Interviewer: The target is a UTRA domain-containing protein from Streptomyces, possibly just one domain of it.

Its sequence is: MSIVEPPAHVRDALALPDDGLAVARKRIRYIDNRPYALADSCFPQQLVAGTLLMEPRDVAAPGGVLASVGLIQTKYRDEIAVRMPTRHEAELLALPAATPVAEHTRTGYDADGNPLRCMVTILPGDRHKILYEVDTD

The starting minibinder, 74 residues long, is: MRKYFIILQFSLKLKKNSRKRVKLKVEGAKVKIDKKVKGGRLFIKVVIYSKRPYTVKIEYPEKFKLIIVFYSSS

Co-folded model of the target and the binder:
């Protein structure tokens, strides 16, 4: 996990000020030794500083880790954009030329409407009917 | 020319106004929505497709498990 300056769409989703930072957890997911998704979970730095989420090891189920520090997601907003990949995304996913991706952005909120987490997942379009489950907890 | 398909599947506990609390906005694509009520839950399946890039926005009043199927087809 690392402290980052978030991309504009993540900054907007988390309602961060222009100079606000996020804590990012970046992963490549594999099936049969092939990459099938890029996943990037972002949290406002101020919400997670000094918590279990900053530890490099064994973060439990995503919803459970936020709950373990008293942060409870009660609402979601999802956005899915079908687009062409960046060069970096194509390299990480080993995409053939002209292969589209689906960019899934999920923002989780507490009961008061405060954003707690923004997860961005890049799904390749060249794998036939890949079933992707987004963890609710 | 390829078409880009998304199929979304999710369910919510059935509460007063559950069907009105899910907001779906699709820009640049064709949409077909099926809804069922079963066992105190509202099940929703959305099929979205276009030959062009598109965006789907979904707002829910509660947590849910989302299944995404994404593929292209000619």
């Amino acid at each position: 996990m690392s402290i980052v300056e978030p991309p504009a769409h993540v900054r907007d989703a988390l309602a961060l000020p222009d100079d606000g930072l996020a804590v990012a957890r970046k992963r490549i997911r594999y099936i049969d030794n092939r990459p099938y998704a890029l996943a990037d979970s972002c949290f406002p730095q101020q919400l997670v500083a000094g918590t279990l989420l900053m530890e490099p090891r064994d973060v439990a189920a995503p919803g459970g880790v936020l709950a373990s520090v008293g942060l409870i997601q009660t609402k979601y907003r999802d956005e899915i954009a079908v687009r062409m990949p960046t060069r970096h995304e194509a390299e990480l996913l080993a995409l053939p030329a002209a292969t589209p991706v689906a960019e899934h952005t999920r923002t989780g909120y507490d009961a008061d409407g405060n954003p707690l987490r923004c997860m961005v997942t890049i799904l390749p379009g060249d794998r036939h009917k890949i079933l992707y489950e987004v963890d609710t907890d | 020319m390829r078409k880009y398909f998304i199929i979304l599947q999710f369910s919510l506990k059935l509460k007063k106004n559950s069907r009105k609390r899910v907001k779906l906005k699709v820009e640049g694509a064709k949409v077909k929505i099926d809804k069922k009520v079963k066992g105190g839950r509202l099940f929703i399946k959305v099929v979205i497709y276009s030959k062009r890039p598109y965006t789907v926005k979904i707002e829910y009043p509660e947590k849910f498990k989302l299944i995404i199927v994404f593929y292209s087809s000619s």

Where do they meet?

Designer: Binder strand 5 pairs with the target strand spanning Tyr76 to Val82, while binder strand 6 lies along the target's Lys129 to Val134. These structures and all the outcomes are model predictions, untested by experiment.

Interviewer: Binder Leu12, in strand 1, has no lasting target contact. How would glutamine there change the interaction?

Designer: It is predicted to weaken it. Gln12 makes no contact either, but binder Glu59 loses its salt bridge to target Arg77, and binder Lys63 its backbone bond to target Thr74. The effect seems indirect.

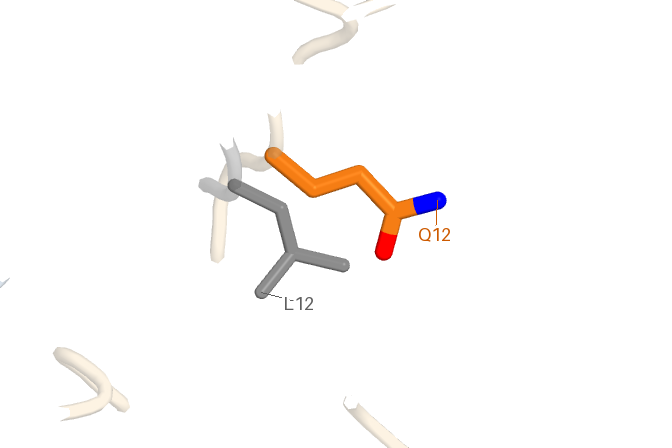
Glutamine in place of Leu12, with the old side chain gray and the new orange; target residues, blue in close-ups, are too distant to appear. These views use one predicted model apiece and draw its polar contacts as dashes; only those that persist from model to model count as bonds in the text.

Interviewer: Binder Tyr71, in strand 6, rests against target Lys129. Is the binder improved by histidine there?

Designer: It appears not; predicted binding worsens. His71 only grazes target His128, so the smaller ring probably covers less surface.

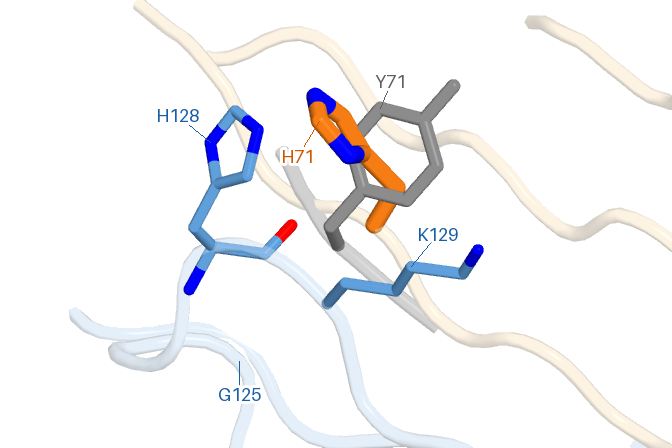
Histidine in place of Tyr71, with target Gly125, His128 and Lys129.

Interviewer: Binder Val56, in strand 5, shares a backbone hydrogen bond with target Ile80. Does lysine there strengthen binding?

Designer: No, predicted binding gets much weaker, and the variant has no reliable placement. Valine favors strands, and a long, charged replacement may disrupt the pairing.

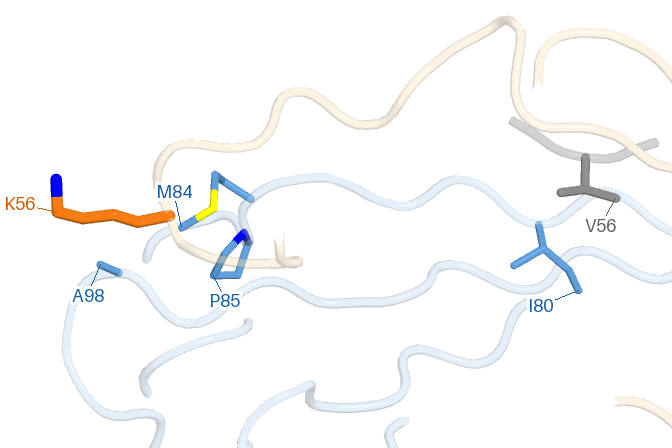
Lysine in place of Val56, overlaid on the earlier pose, with target Ile80 and Met84.

Interviewer: Nearby, binder Tyr54 lies against target Val82 and bonds to its backbone. What would isoleucine do?

Designer: It would greatly weaken predicted binding, again leaving the placement uncertain. Isoleucine suits strands, so the missing ring may be what matters.

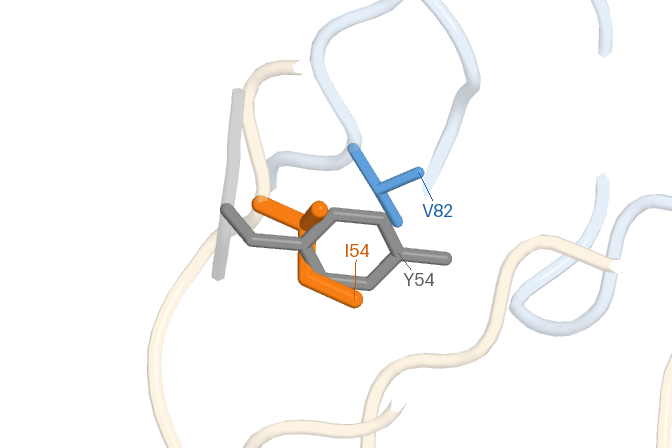
Isoleucine in place of Tyr54, with target Val82.

Interviewer: Take glutamate in place of Leu42, serine in place of Glu62 and glutamate in place of Ile67. Leu42 makes no steady contact, the loop residue Glu62 brushes target Thr74 through Tyr76, and Ile67 leans on target Leu131. Is the binder improved?

Designer: It appears so in the predictions, and this becomes the working design. Neither new glutamate holds the target, but Ser62 hydrogen-bonds to the backbone of target Gln73 and Thr74 and nestles against Tyr76. A small polar residue plausibly fits closer, though the three mutations share the credit.

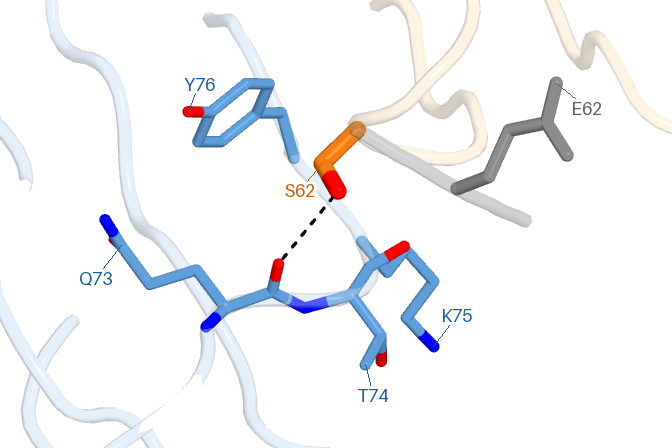
Serine in place of Glu62, with target Gln73 through Tyr76.

Interviewer: Binder Ile6 now touches target Val82, Pro100 through Ala102, and Gly125, while Val22 has no steady contact. Do leucine in place of Ile6 and isoleucine in place of Val22 strengthen binding?

Designer: Yes, predicted binding strengthens, and both carry forward. The binder shifts: Leu6 meets target Ile80, and binder Tyr4 settles on target Val82 and Pro100. Ile22 stays uninvolved. Better hydrophobic fit may explain it, but neither mutation is isolated.

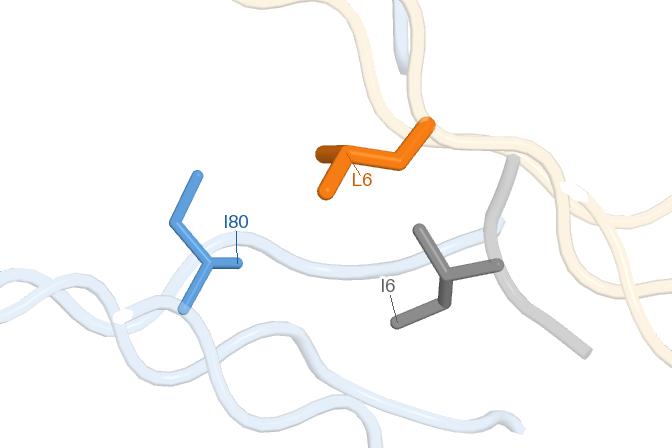
Leucine in place of Ile6, with target Ile80.

Interviewer: Binder Tyr60 pairs with target Tyr76 and hydrogen-bonds to target Asp78 and Arg106; Glu67 holds nothing. How would glutamate in place of Tyr60, with isoleucine in place of Glu67, change the interaction?

Designer: They are expected to weaken it. The pose moves and Ile67 engages target Leu131 and Glu133, but Glu60 loses all the tyrosine's contacts. An acid may be unwelcome beside target Asp78.

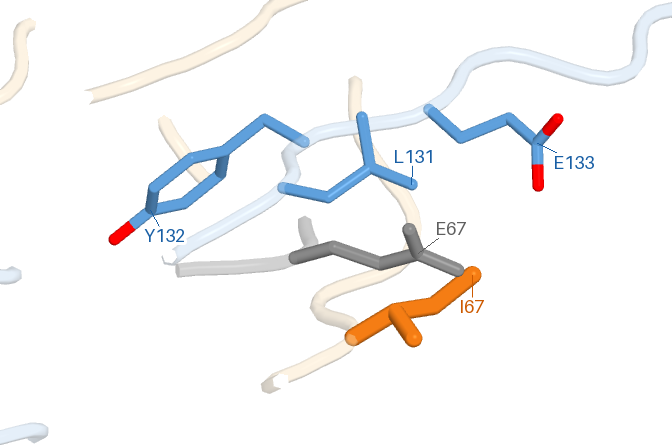
Isoleucine in place of Glu67, with target Leu131 through Glu133.

Interviewer: Binder Ile58 touches target Asp78 and pairs with its backbone. Is the binder improved by threonine there?

Designer: It appears so by prediction, and Thr58 joins the working design. It keeps both contacts, while binder Leu8 gains one with target Ile80. Threonine retains the branched shape that strands favor, and its polarity may better suit an aspartate neighbor.

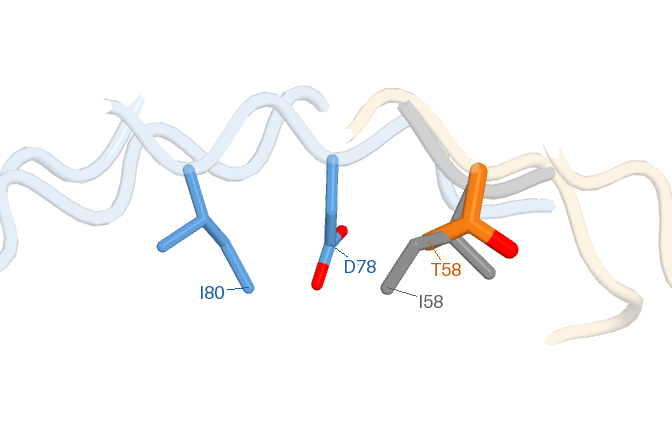
Threonine in place of Ile58, with target Asp78 and Ile80.

Interviewer: Consider valine in place of Arg41, arginine in place of Lys63 and leucine in place of Glu67. Of the old residues, only Glu67 reaches the target, skimming Leu131 and Tyr132. Does binding strengthen?

Designer: No, it is modelled as much weaker. Leu67 pairs with target Leu131, Arg63 grazes target Asp135, and Val41 touches nothing. The binder moves and its Tyr4, Leu6 and Thr58 lose packing, which probably outweighs the gain.

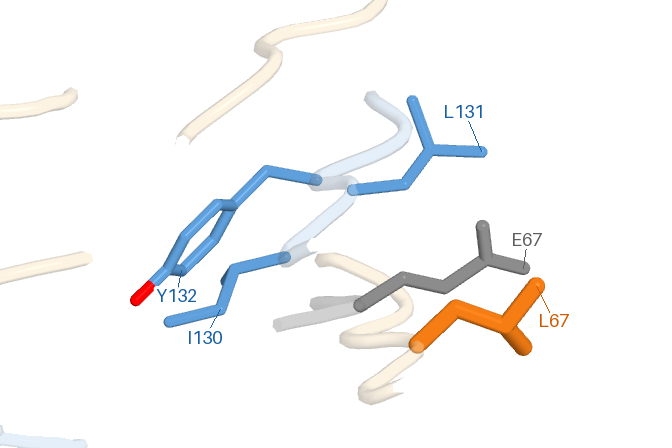
Leucine in place of Glu67, with target Ile130 through Tyr132.

Interviewer: Binder Phe70 fills a patch formed by target Val82, Pro100 through Ala102, and Leu123 through Gly125. Leu66 and Ser72 make only glancing contacts. What would tryptophan in place of Leu66, asparagine in place of Phe70 and lysine in place of Ser72 do?

Designer: They would sharply weaken predicted binding. In a shifted pose, Trp66 lies against target Arg106 and Tyr132, but Asn70 leaves the patch and Lys72 merely brushes target Arg34. Losing the hydrophobic ring is a likely contributor.

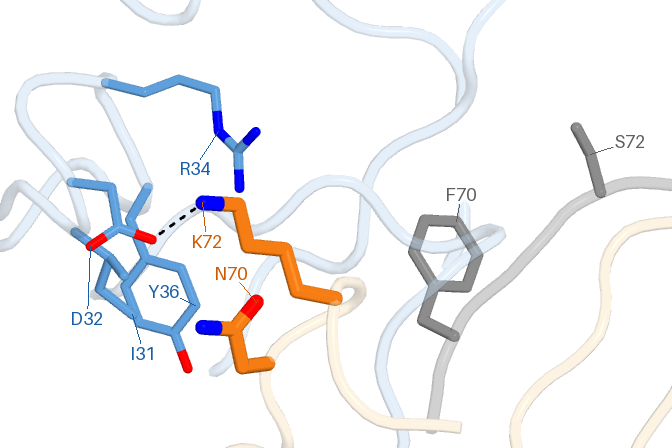
Asparagine in place of Phe70 and lysine in place of Ser72, with target Ile31, Arg34 and Tyr36.

Interviewer: Binder Lys13 has no steady contact. Is the design improved by glutamate in place of Lys13, glutamine in place of Leu66 and leucine in place of the patch-filling Phe70?

Designer: It appears not; computed binding is far worse. Glu13 stays free, and Gln66 hydrogen-bonds to target Asp78, His104 and Arg106, but Leu70 leaves the patch. The new bonds apparently cannot compensate.

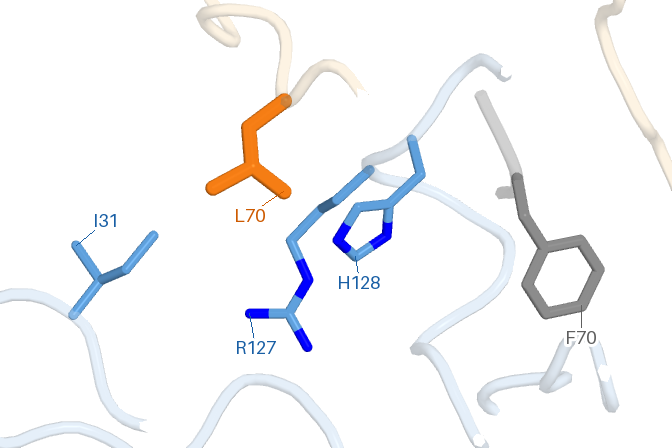
Leucine in place of Phe70, with target Ile31, Arg127 and His128.

Interviewer: Do arginine in place of Lys13 and lysine in place of Arg41, both noncontacting positions, strengthen binding alongside valine in place of Phe70?

Designer: No, predicted binding falls steeply. The binder repositions, with Arg13 forming salt bridges to target Asp135 and Asp137 and Lys41 touching nothing. Val70 moves to target Tyr36 and His128, perhaps too small for the original patch.

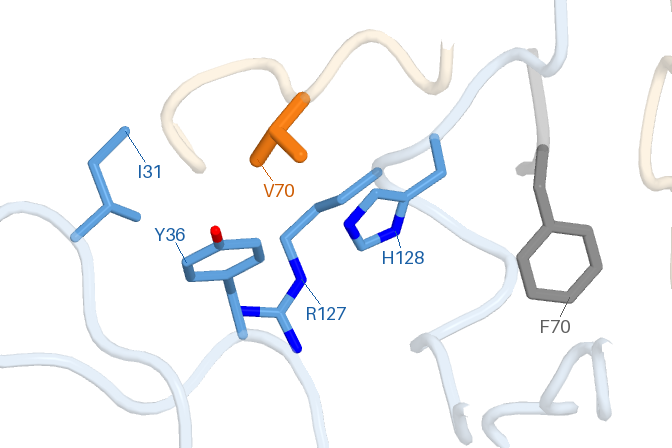
Valine in place of Phe70, with target Tyr36 and His128.

Interviewer: Binder Thr58 and Tyr60 both contact target Asp78. How would isoleucine in place of Thr58 and phenylalanine in place of Tyr60 change things?

Designer: They are predicted to weaken binding greatly. Both keep their backbone pairing and reach target Tyr132, but the pose shifts and Phe60 lacks the hydroxyl that bonded to target Asp78 and Arg106. Together with the earlier threonine result, this suggests that spot prefers polar partners.

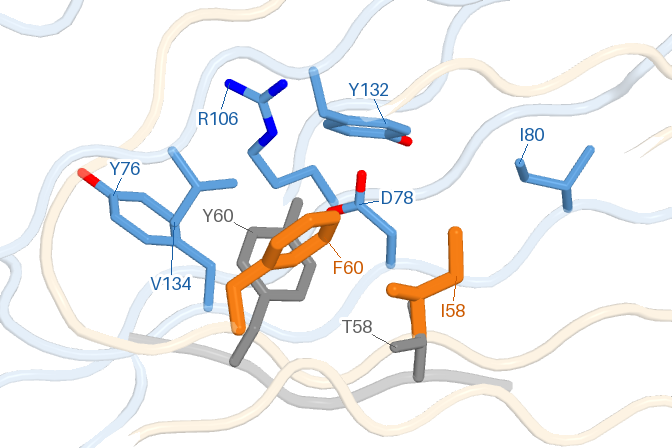
Isoleucine in place of Thr58 and phenylalanine in place of Tyr60, with target Asp78, Arg106 and Tyr132.

Interviewer: Binder Pro53, in a loop, skims target Val82 and Arg83. Is the design improved by tyrosine in place of Pro53, isoleucine in place of the lightly engaged Leu66 and asparagine in place of Phe70?

Designer: It appears not; predicted binding is much worse, with no dependable pose. Removing Phe70 is again a suspect, though the other mutations may contribute.

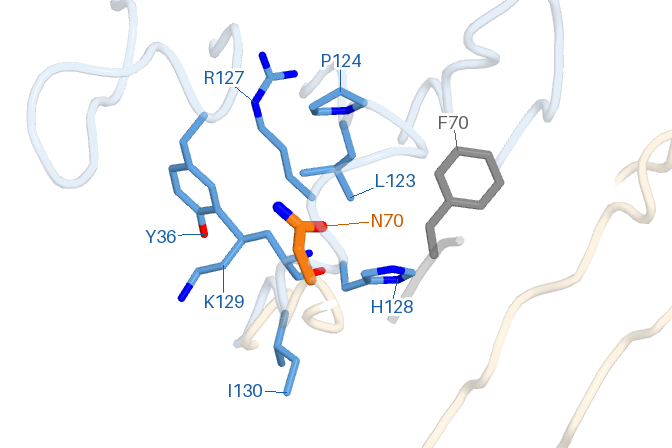
Asparagine in place of Phe70, overlaid on the earlier pose, with target Leu123, Pro124 and His128.

Interviewer: Does arginine in place of the noncontacting Lys13 strengthen binding on its own?

Designer: No, predicted binding gets much weaker, despite a new salt bridge to target Asp135. The contacts don't explain it, but it means Val70 cannot take all the earlier blame.

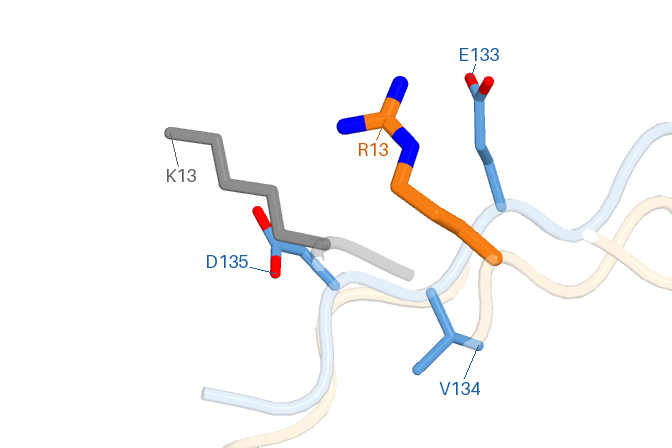
Arginine in place of Lys13, with target Glu133 through Asp135.

Interviewer: And how would leucine in place of Phe70, alone, affect the hold on the hydrophobic patch?

Designer: Predicted binding would weaken drastically. Leu70 abandons the patch and only grazes target Arg127 and His128. Hydrophobicity alone seems insufficient; the ring's size and shape probably matter.

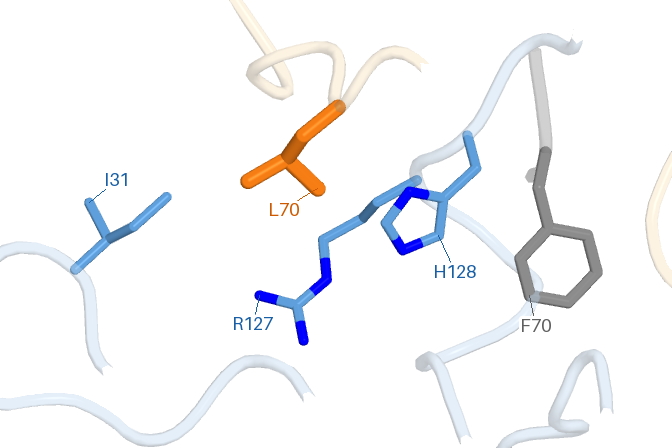
Leucine in place of Phe70, with target Arg127 and His128.

Interviewer: Binder Leu8 rests on target Ile80, and Tyr71 now on target His128. Is the binder improved by arginine in place of Leu8 and tryptophan in place of Tyr71?

Designer: It appears not; expected binding drops sharply, and no trustworthy pose emerges. Charge beside target Ile80 or the bulkier ring could be responsible.

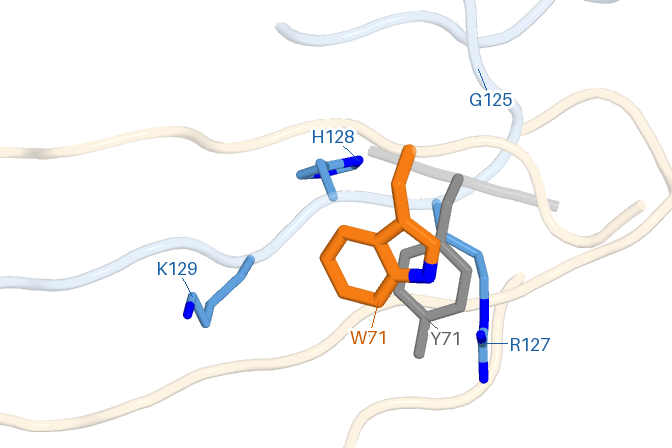
Tryptophan in place of Tyr71, with target His128 and Lys129.

Interviewer: Does glutamate in place of the noncontacting Arg41, with tyrosine in place of the patch-filling Phe70, strengthen binding?

Designer: No, computed binding is far weaker. Tyr70 keeps target Ala102 and Leu123, reaches Ile80 and hydrogen-bonds to His104, but loses the rest of the patch. Its hydroxyl may redirect the ring, although Glu41, still without contacts, could also matter.

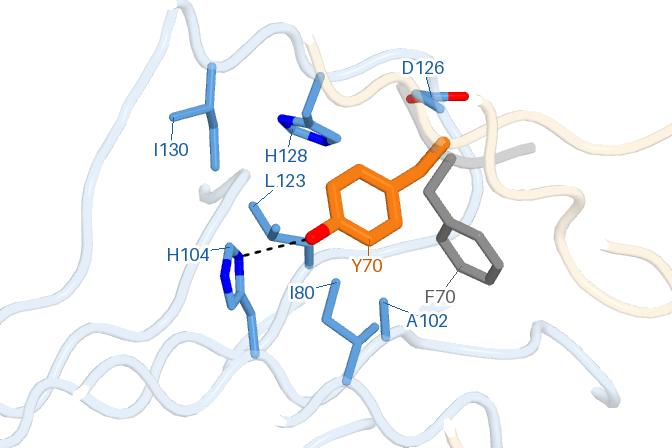
Tyrosine in place of Phe70, with target Ile80, Ala102, His104 and Leu123.

Interviewer: Which design comes out best?

Designer: The one carrying Leu6, Ile22, Glu42, Thr58, Ser62 and Glu67. It is predicted to bind far better than the start, with a confidently modelled interface.

Its sequence is: MRKYFLILQFSLKLKKNSRKRIKLKVEGAKVKIDKKVKGGREFIKVVIYSKRPYTVKTEYPSKFKLEIVFYSSS

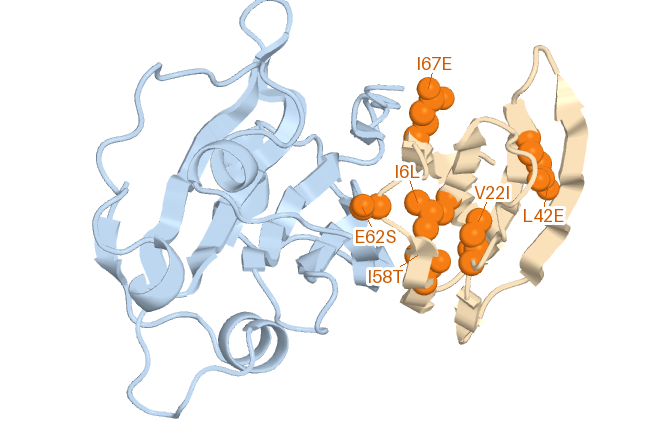
The final complex, with the target pale blue, the binder pale orange and mutated side chains as orange spheres.

Interviewer: So what does this target want from a binder?

Designer: The predictions favor a strand paired along target Tyr76 to Val82, with binder tyrosine at 54, valine at 56, and hydroxyl-bearing threonine at 58 and tyrosine at 60 by target Asp78. Serine at binder position 62 appears to secure the end. They also favor phenylalanine at 70 in the hydrophobic patch, tyrosine at 71, and leucines at 6 and 8 against target Ile80. They argue against replacing Phe70, putting charge at 56 or 60, and trading established packing for extra salt bridges or hydrogen bonds. Even noncontacting binder positions such as 12 and 13 call for caution.